The target was an HNH nuclease domain-containing protein from Pseudomonadota.

Target sequence: MTGRKLQDRRLRVWSADPHCAHCGALTAYPEGFELDHKVSLHDGGADTDENSQVLCVSRDAHGRKVGCHDAKTRQDMGYRSRT

Starting binder sequence: NKHARVKRAVRKLAKKASPKIAKKILKSMDALLEEHKDFEDDDILIKALYYPMLVILEEDIAELKAEDSKAARKEIKHNEKLMKEIEAEIKKLQ

Structure prediction before any mutation:
């Protein structure tokens, strides 16, 4: 899904429920969230509005994305910092 | 004009805000409508413009509380009244 179709999906999904699905915080369109699949495409989830939800995003002092979307992405990848 | 209803709705609320806040609201409207110029559901567009108004007003209230002047307290009351009006409009859109 590209460009305008993606922006229109972002608008539809956000308007249906603009709160973060994880923490409940009200998010701002367009920069305060990212779309997330309720069931990942890898796990057989559909690429549809109904399988989409909002997870919050903000930026830290260095401009890096933080929030529930970033936390879930790190968990889904199974990747962690080596200590 | 496909977005005439959206523009009227947003402008009606923006003119109740301070000049600084109104400018932010109208700039946000112009950007969103340009990005979604073929989008036909006006109620969704209005929602996408009303929720940021609440965020903008909350941020302004936080700054005004830190200032804590007589003028700031008056502006806080004005912003809170406008936020309630926007929230009521959002409820009408479901």
């Amino acid at each position: 899904m590209t460009g305008r179709k993606l922006q229109d999906r972002r608008l539809r999904v956000w308007s249906a429920d603009p709160h973060c699905a994880h923490c409940g915080a009200l998010t701002a369109y367009p920069e305060g969230f990212e779309l997330d699949h309720k069931v990942s495409l890898h796990d057989g989830g559909a690429d549809t509005d109904e399988n989409s939800q909002v997870l919050c995003v903000s930026r830290d002092a260095h401009g890096r994305k933080v929030g529930c979307h970033d936390a879930k992405t790190r968990q889904d990848m199974g990747y962690r910092s080596r200590t | 004009n496909k977005h005439a209803r959206v523009k009227r709705a947003v402008r009606k609320l923006a003119k109740k805000a301070s000049p600084k806040i109104a400018k932010k609201i109208l700039k946000s409207m112009d950007a969103l409508l340009e990005e979604h110029k073929d989008f036909e559901d006006d109620d969704i567009l209005i929602k996408a413009l009303y929720y940021p108004m609440l965020v903008i007003l909350e941020e302004d209230i936080a700054e005004l509380k830190a200032e804590d002047s007589k003028a700031a307290r008056k502006e806080i009351k004005h912003n809170e009244k406008l936020m309630k009006e926007i929230e009521a409009e959002i409820k009408k859109l479901q």

All structures and effects described here were computed, and none was confirmed by experiment.

The first variant combined His36Ile and Tyr51Lys and was expected to reduce affinity. The binder's His36, in a loop, had packed against target Gln7, Leu11 and Tyr29 and hydrogen-bonded to Asp8 and Tyr29. Its Tyr51, in helix 3, had rested on target Trp14, Pro18 and Leu26. The variant could not be placed reliably, and the removal of either ring may have been responsible.

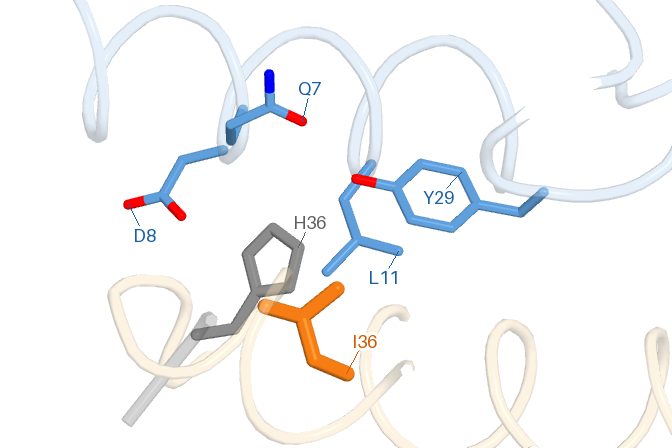
His36Ile is laid onto the earlier design's pose near target Gln7, Asp8, Leu11 and Tyr29, with the old side chain gray, the new one orange and target residues blue. These views use one predicted model apiece and draw its polar contacts as dashes; the discussion ignores those that don't recur across predictions.

His36Arg, Lys37Ile and Ala48Val together gave a predicted loss. Replacing the binder's Lys37 removed a positive charge near target Arg4, but arginine introduced another next door. Valine also added bulk where the binder's Ala48, in helix 3, met target Trp14. No dependable pose emerged to separate these effects, and the starting design remained the current lead.

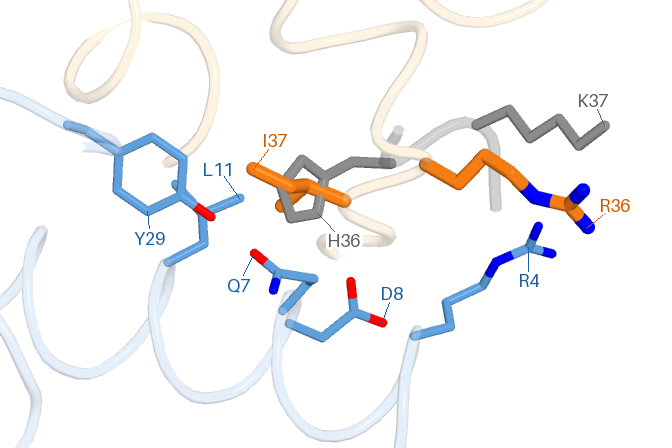
His36Arg and Lys37Ile are laid onto the earlier design's pose near target Arg4, Gln7, Asp8, Leu11 and Tyr29.

A variant carrying Lys12Arg and Val55Leu was expected to enhance affinity greatly. Binder position 12, in helix 1, made no lasting target contact with either side chain. In helix 3, Val55 had only grazed target Ala28, whereas the longer leucine packed against both Leu26 and Ala28. The binder's Pro52 also came to rest on target Trp14, while its Lys47 lost a hydrogen bond to the backbone of target Ser15. Added nonpolar contact was a plausible explanation, although neither substitution was tested alone. Both were carried forward in the current lead.

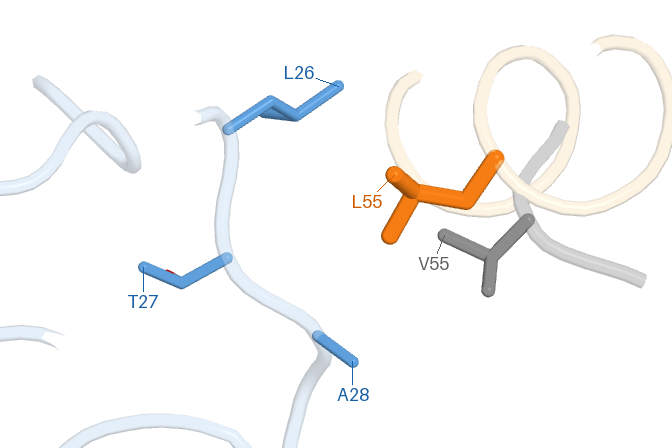
Val55Leu is shown beside target Leu26, Thr27 and Ala28.

Pairing Lys47Met with the reversion Leu55Val brought a large predicted loss. The binder's Lys47 had only brushed target Ser15 and Ala16, whereas its Leu55 had packed on target Leu26 and Ala28. Shortening that side chain may have removed support needed in this background, but the pose was too uncertain to show it.

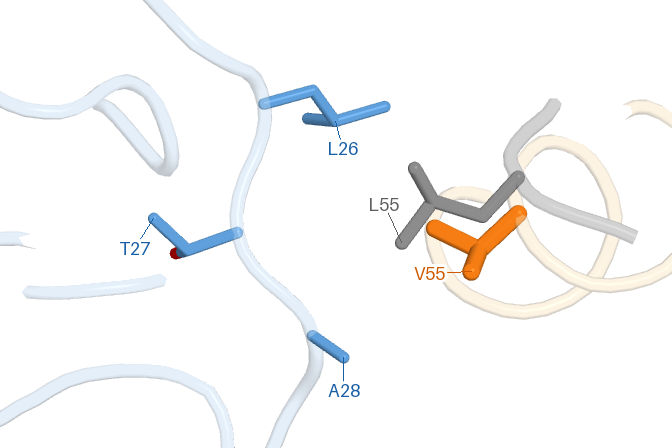
Leu55Val is shown beside target Leu26, Thr27 and Ala28.

The single substitution Lys37Pro was disfavored by the calculation. In the current lead this loop lysine had no consistent target contact. Proline packed against target Arg4, and the binder's Lys47 packed on target Ser15 and regained its backbone hydrogen bond, but the binder's Pro52 lost contact with target Trp14. Proline restricts the backbone and may have reshaped the loop at a cost elsewhere.

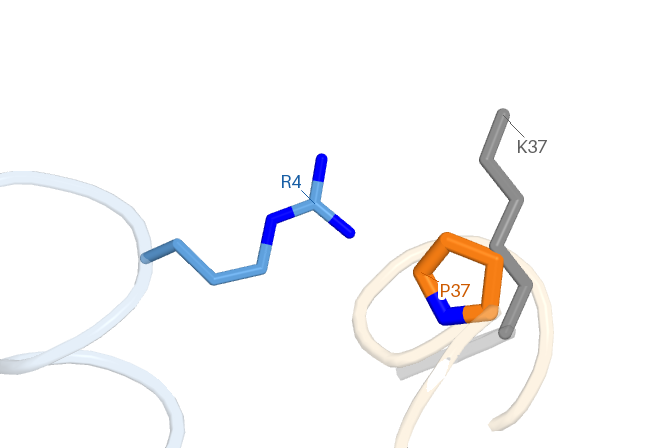
Lys37Pro is shown beside target Arg4.

Pro52Ile, on its own, produced a large predicted gain. Both residues packed on target Trp14 from helix 3. With isoleucine present, the binder's Asp38, Ile44 and Lys47 gained packing against target Arg4, Arg12 and Ser15, respectively, while its Tyr51 lost contact with target Leu26. Proline lacks the amide hydrogen needed for regular helical bonding, so its replacement probably let the helix sit better along the target. This variant became the current lead.

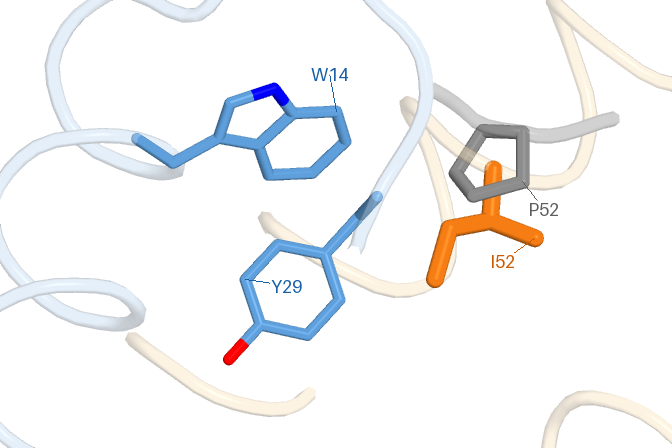
Pro52Ile is shown beside target Trp14 and Tyr29.

The calculation strongly disfavored the combination of Asp38Tyr, Lys47Phe and Tyr51Leu. Each new side chain kept its predecessor's packing partners, but tyrosine in the binder's loop could not preserve the salt bridge from Asp38 to target Arg4. Binder Ile52 shifted from target Trp14 to Tyr29, and binder Ile44 lost target Arg12. A hydrogen bond from binder Glu35 to target Gln7 disappeared as one from binder His36 to target Asp8 formed. The lost charge pair and the smaller side chain at position 51 were both possible causes.

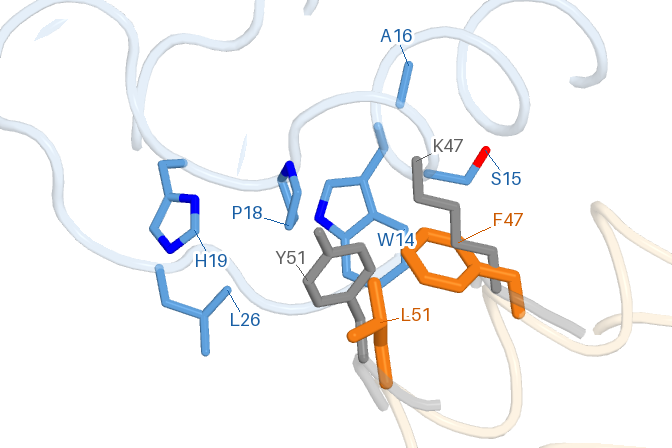
Tyr51Leu and Lys47Phe are shown with target Trp14, Ser15, Ala16, Pro18, His19 and Leu26.

Ile44Leu with Ala48Ile was expected to reduce affinity sharply, and no reliable pose was found. In helix 3, the binder's Ile44 had packed on target Leu11 and Arg12, and its Ala48 on target Trp14. As with the earlier valine, a branched residue at position 48 may have crowded the tryptophan, although the altered shape at position 44 could also have mattered.

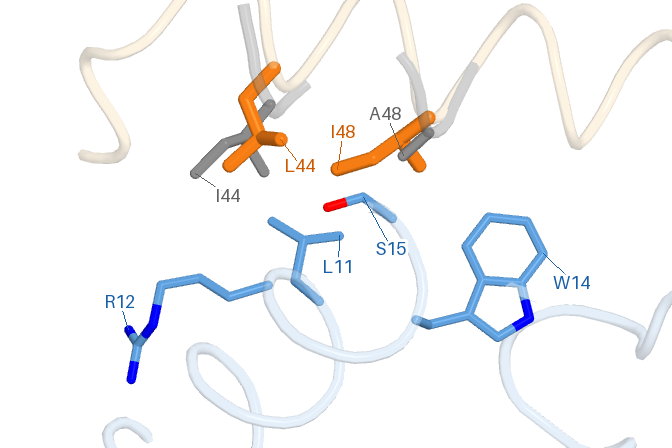
Ala48Ile and Ile44Leu are shown with target Leu11, Arg12, Trp14 and Ser15.

His36Phe, Lys47Met and Leu55Val together yielded a predicted gain. Phenylalanine kept the histidine's packing on target Gln7 and Leu11 but gave up its hydrogen bond to Tyr29. The binder's Met47 still met target Ser15, now joined by its Tyr51, and its Val55 retained target Leu26 and Ala28. Binder Glu35 lost its hydrogen bond to target Gln7, and binder Asp38 lost both packing and salt bridge with target Arg4, so these contacts appeared dispensable.

Lys47Met and Leu55Val had been strongly disfavored as a pair when the binder still carried His36 and Pro52. Their effect therefore seemed either to depend on context or to be outweighed by a more hydrophobic ring against target Leu11. All three substitutions entered the current lead.

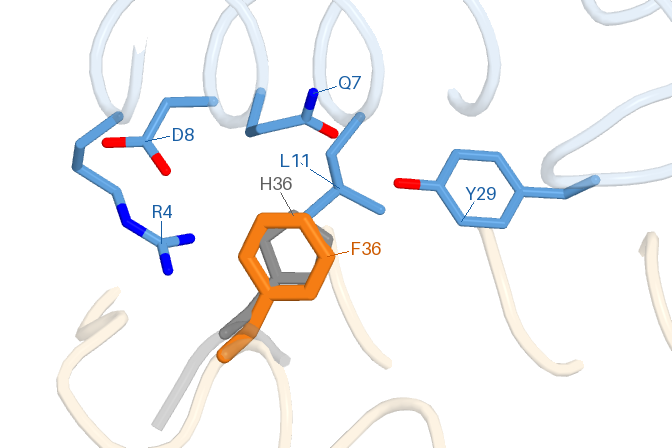
His36Phe is shown with target Arg4, Gln7, Asp8, Leu11 and Tyr29.

A predicted loss followed from Phe36Ile and Leu54Phe. Isoleucine kept contact with target Leu11 but no longer packed on Gln7, while binder position 54, in helix 3, only skimmed target Leu26 with either residue. The binder's Glu35 and Asp38 recovered their polar links to target Gln7 and Arg4, and its Phe39 gained target Arg12. These additions did not compensate, perhaps because a flat ring suited position 36 better than a branched chain.

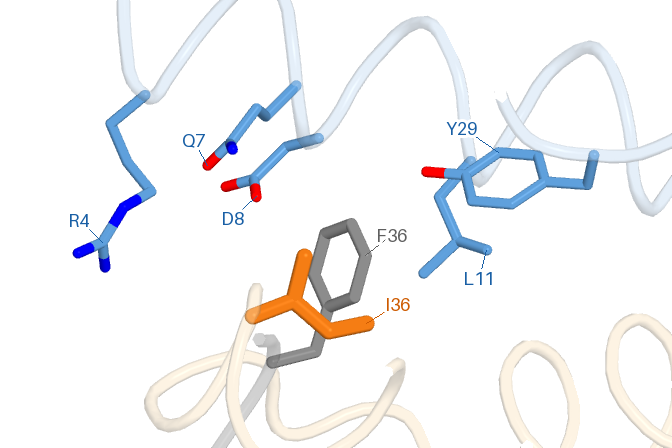
Phe36Ile is shown with target Arg4, Gln7, Asp8, Leu11 and Tyr29.

Leu32Ile left the predicted affinity essentially unchanged. Both isomers packed on target Tyr29 from helix 2, and the binder's Phe36 now touched that tyrosine as well. The site appeared to accept either aliphatic shape, and the current lead kept leucine.

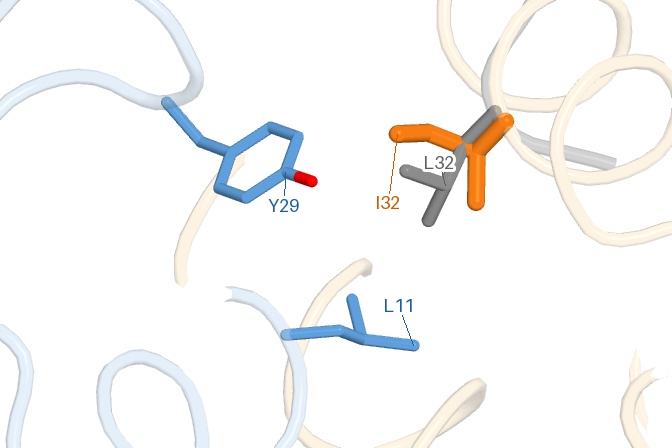
Leu32Ile is shown beside target Leu11 and Tyr29.

The variant bearing Glu35Pro, Ile52Arg and Glu58Asp showed a large predicted loss and could not be positioned with confidence. The binder's Glu35 had made only glancing contact with target Arg4, Gln7 and Tyr29, as had its Glu58 with target Leu26. Its Ile52, however, had packed against target Trp14 and Tyr29. A charged group there could have disrupted nonpolar packing, and proline could have distorted helix 2.

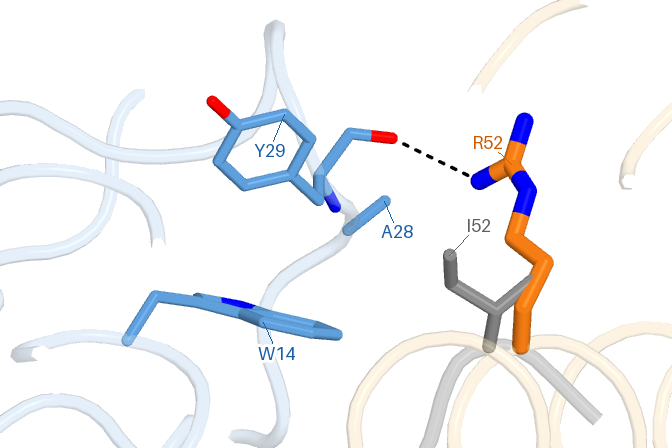
Ile52Arg is shown with target Trp14, Ala28 and Tyr29.

Leu32Trp together with Phe39Ile was strongly disfavored by the calculation. The bulky tryptophan packed on target Leu11 instead of Tyr29. In the loop, isoleucine kept target Leu11 but lost the phenylalanine's contact with Asp8. Binder Met47 also left target Ser15, although binder Phe36, Asp38 and Glu58 gained contacts with target Tyr29, Arg4 and Leu26, respectively. The changed side-chain shapes probably spoiled the fit around target Leu11.

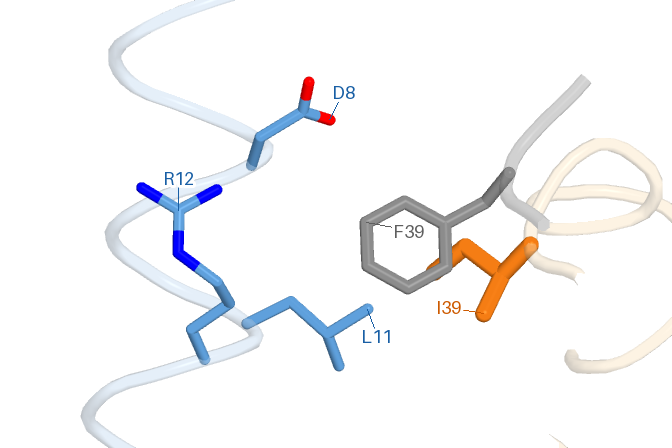
Phe39Ile is shown with target Asp8, Leu11 and Arg12.

Introducing both Glu35Phe and Ile52Phe was expected to reduce affinity. The binder's new Phe35 packed on target Gln7, and its Phe52 retained target Trp14 and Tyr29, but its Leu32 lost contact with that tyrosine. One of the added rings may have displaced the leucine, so that extra hydrophobic bulk brought no net benefit.

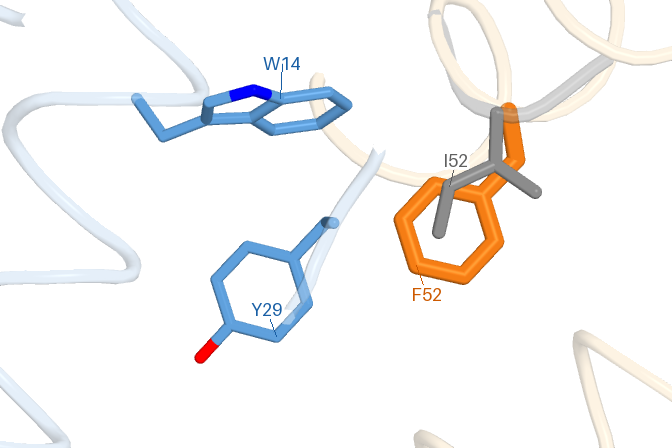
Ile52Phe is shown beside target Trp14 and Tyr29.

Phe36His and Ala48Ile led to a large predicted loss, with no trustworthy pose. Histidine replaced the ring that had packed on target Gln7 and Leu11, but it had been compatible with earlier leads. Suspicion therefore fell more on binder position 48, where enlargement beside target Trp14 again accompanied a loss, though it was never tested alone.

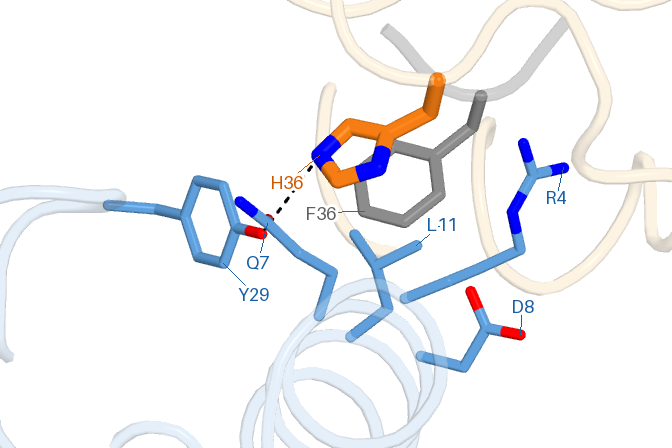
Phe36His is shown with target Arg4, Gln7, Asp8, Leu11 and Tyr29.

Combining Leu32Ile, Phe36Tyr and Leu45Glu was expected to reduce affinity substantially. The binder shifted on the target, with its Ile32 still against target Tyr29. Its Tyr36 packed on target Leu11 and hydrogen-bonded to Tyr29 and the backbone of Gln7. In helix 3, Leu45 had lightly touched target Leu11, whereas glutamate made no stable contact. Since Leu32Ile alone had been neutral, the likelier causes were the added hydroxyl or a charge at a position that may support the binder's core.

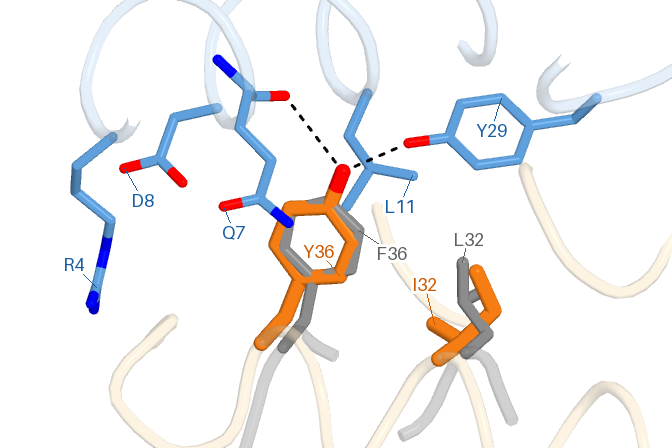
Phe36Tyr and Leu32Ile are shown with target Arg4, Gln7, Asp8, Leu11 and Tyr29.

The calculation was indifferent to Glu40Lys combined with Met47Lys. Binder position 40, in the loop, had no persistent target contact with either charge, and lysine at position 47 packed on target Ser15 as methionine had. Either long, flexible side chain seemed adequate there, and the current lead was retained.

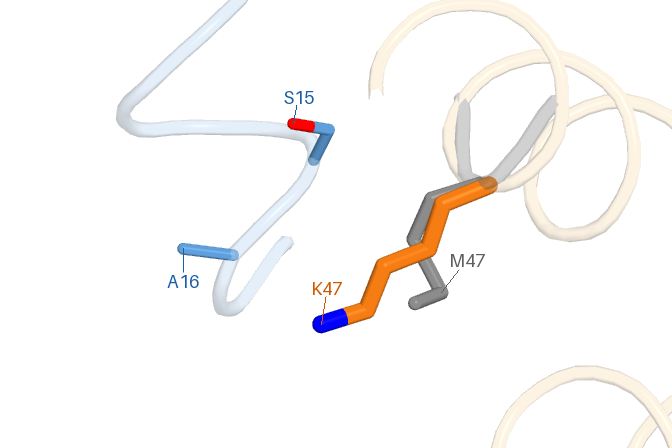
Met47Lys is shown beside target Ser15 and Ala16.

Phe36Val, Ile52Tyr and Val55Met together incurred a large predicted loss. This variant removed the ring that had packed on target Gln7 and Leu11, placed a larger, more polar residue beside target Trp14 and Tyr29, and lengthened the side chain facing target Leu26 and Ala28. Its pose was unresolved, so the contacts could not identify a cause.

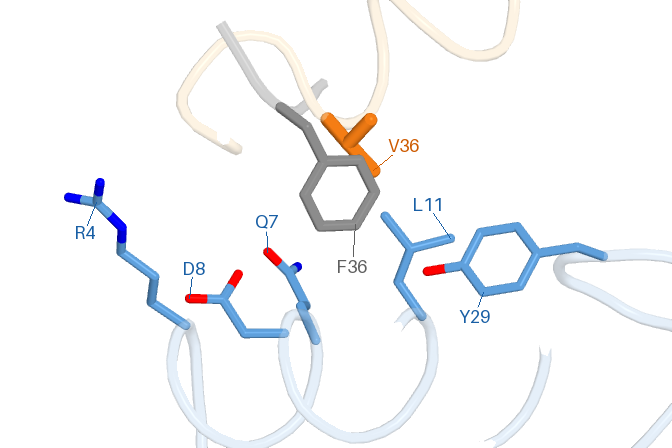
Phe36Val is shown with target Arg4, Gln7, Asp8, Leu11 and Tyr29.

The best design overall differed from the start by Lys12Arg, His36Phe, Lys47Met and Pro52Ile, with position 55 back at valine. It had a confidently modelled interface and was expected to enhance affinity greatly over the starting binder.

Final binder sequence: NKHARVKRAVRRLAKKASPKIAKKILKSMDALLEEFKDFEDDDILIMALYYIMLVILEEDIAELKAEDSKAARKEIKHNEKLMKEIEAEIKKLQ

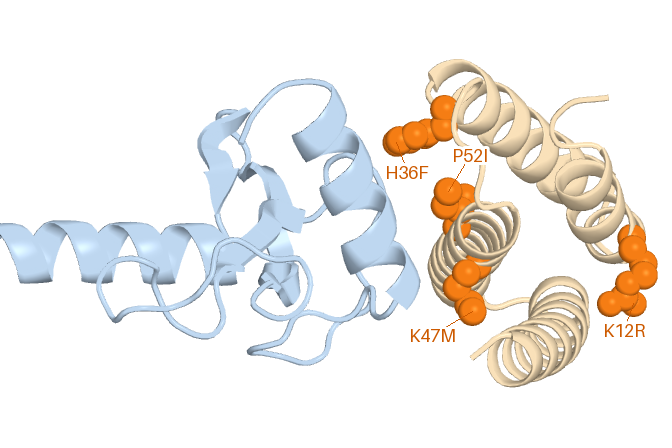
The whole final complex is shown with the target pale blue, the binder pale orange and the side chains that differ from the start as orange spheres.

The predictions favored a closely fitted, largely nonpolar binder surface over target Leu11, Trp14, Leu26 and Tyr29. In the binder's loop, this meant phenylalanine at position 36 against target Gln7 and Leu11, and at position 39 against target Asp8 and Leu11. In helix 2, leucine or isoleucine at position 32 suited target Tyr29. Along helix 3, the preferred arrangement placed Ile44 on target Leu11 and Arg12, a small Ala48 and an aromatic Tyr51 on target Trp14, and Ile52 against target Trp14 and Tyr29. Isoleucine in place of proline at position 52 was the clearest individual gain. Binder position 47 accepted methionine or lysine, and position 55 took valine or leucine against target Leu26 and Ala28, depending on the background.

The calculation disfavored proline at binder positions 37 and 52. With less certainty, because the substitutions came in groups, it also argued against enlarging Ala48, removing the rings at positions 36, 39 and 51, placing large aromatics at 32 or 52, and introducing charge at 45 or 52. Extra hydrogen bonds and the salt bridge to target Arg4 did not ensure a predicted gain when the surrounding packing changed.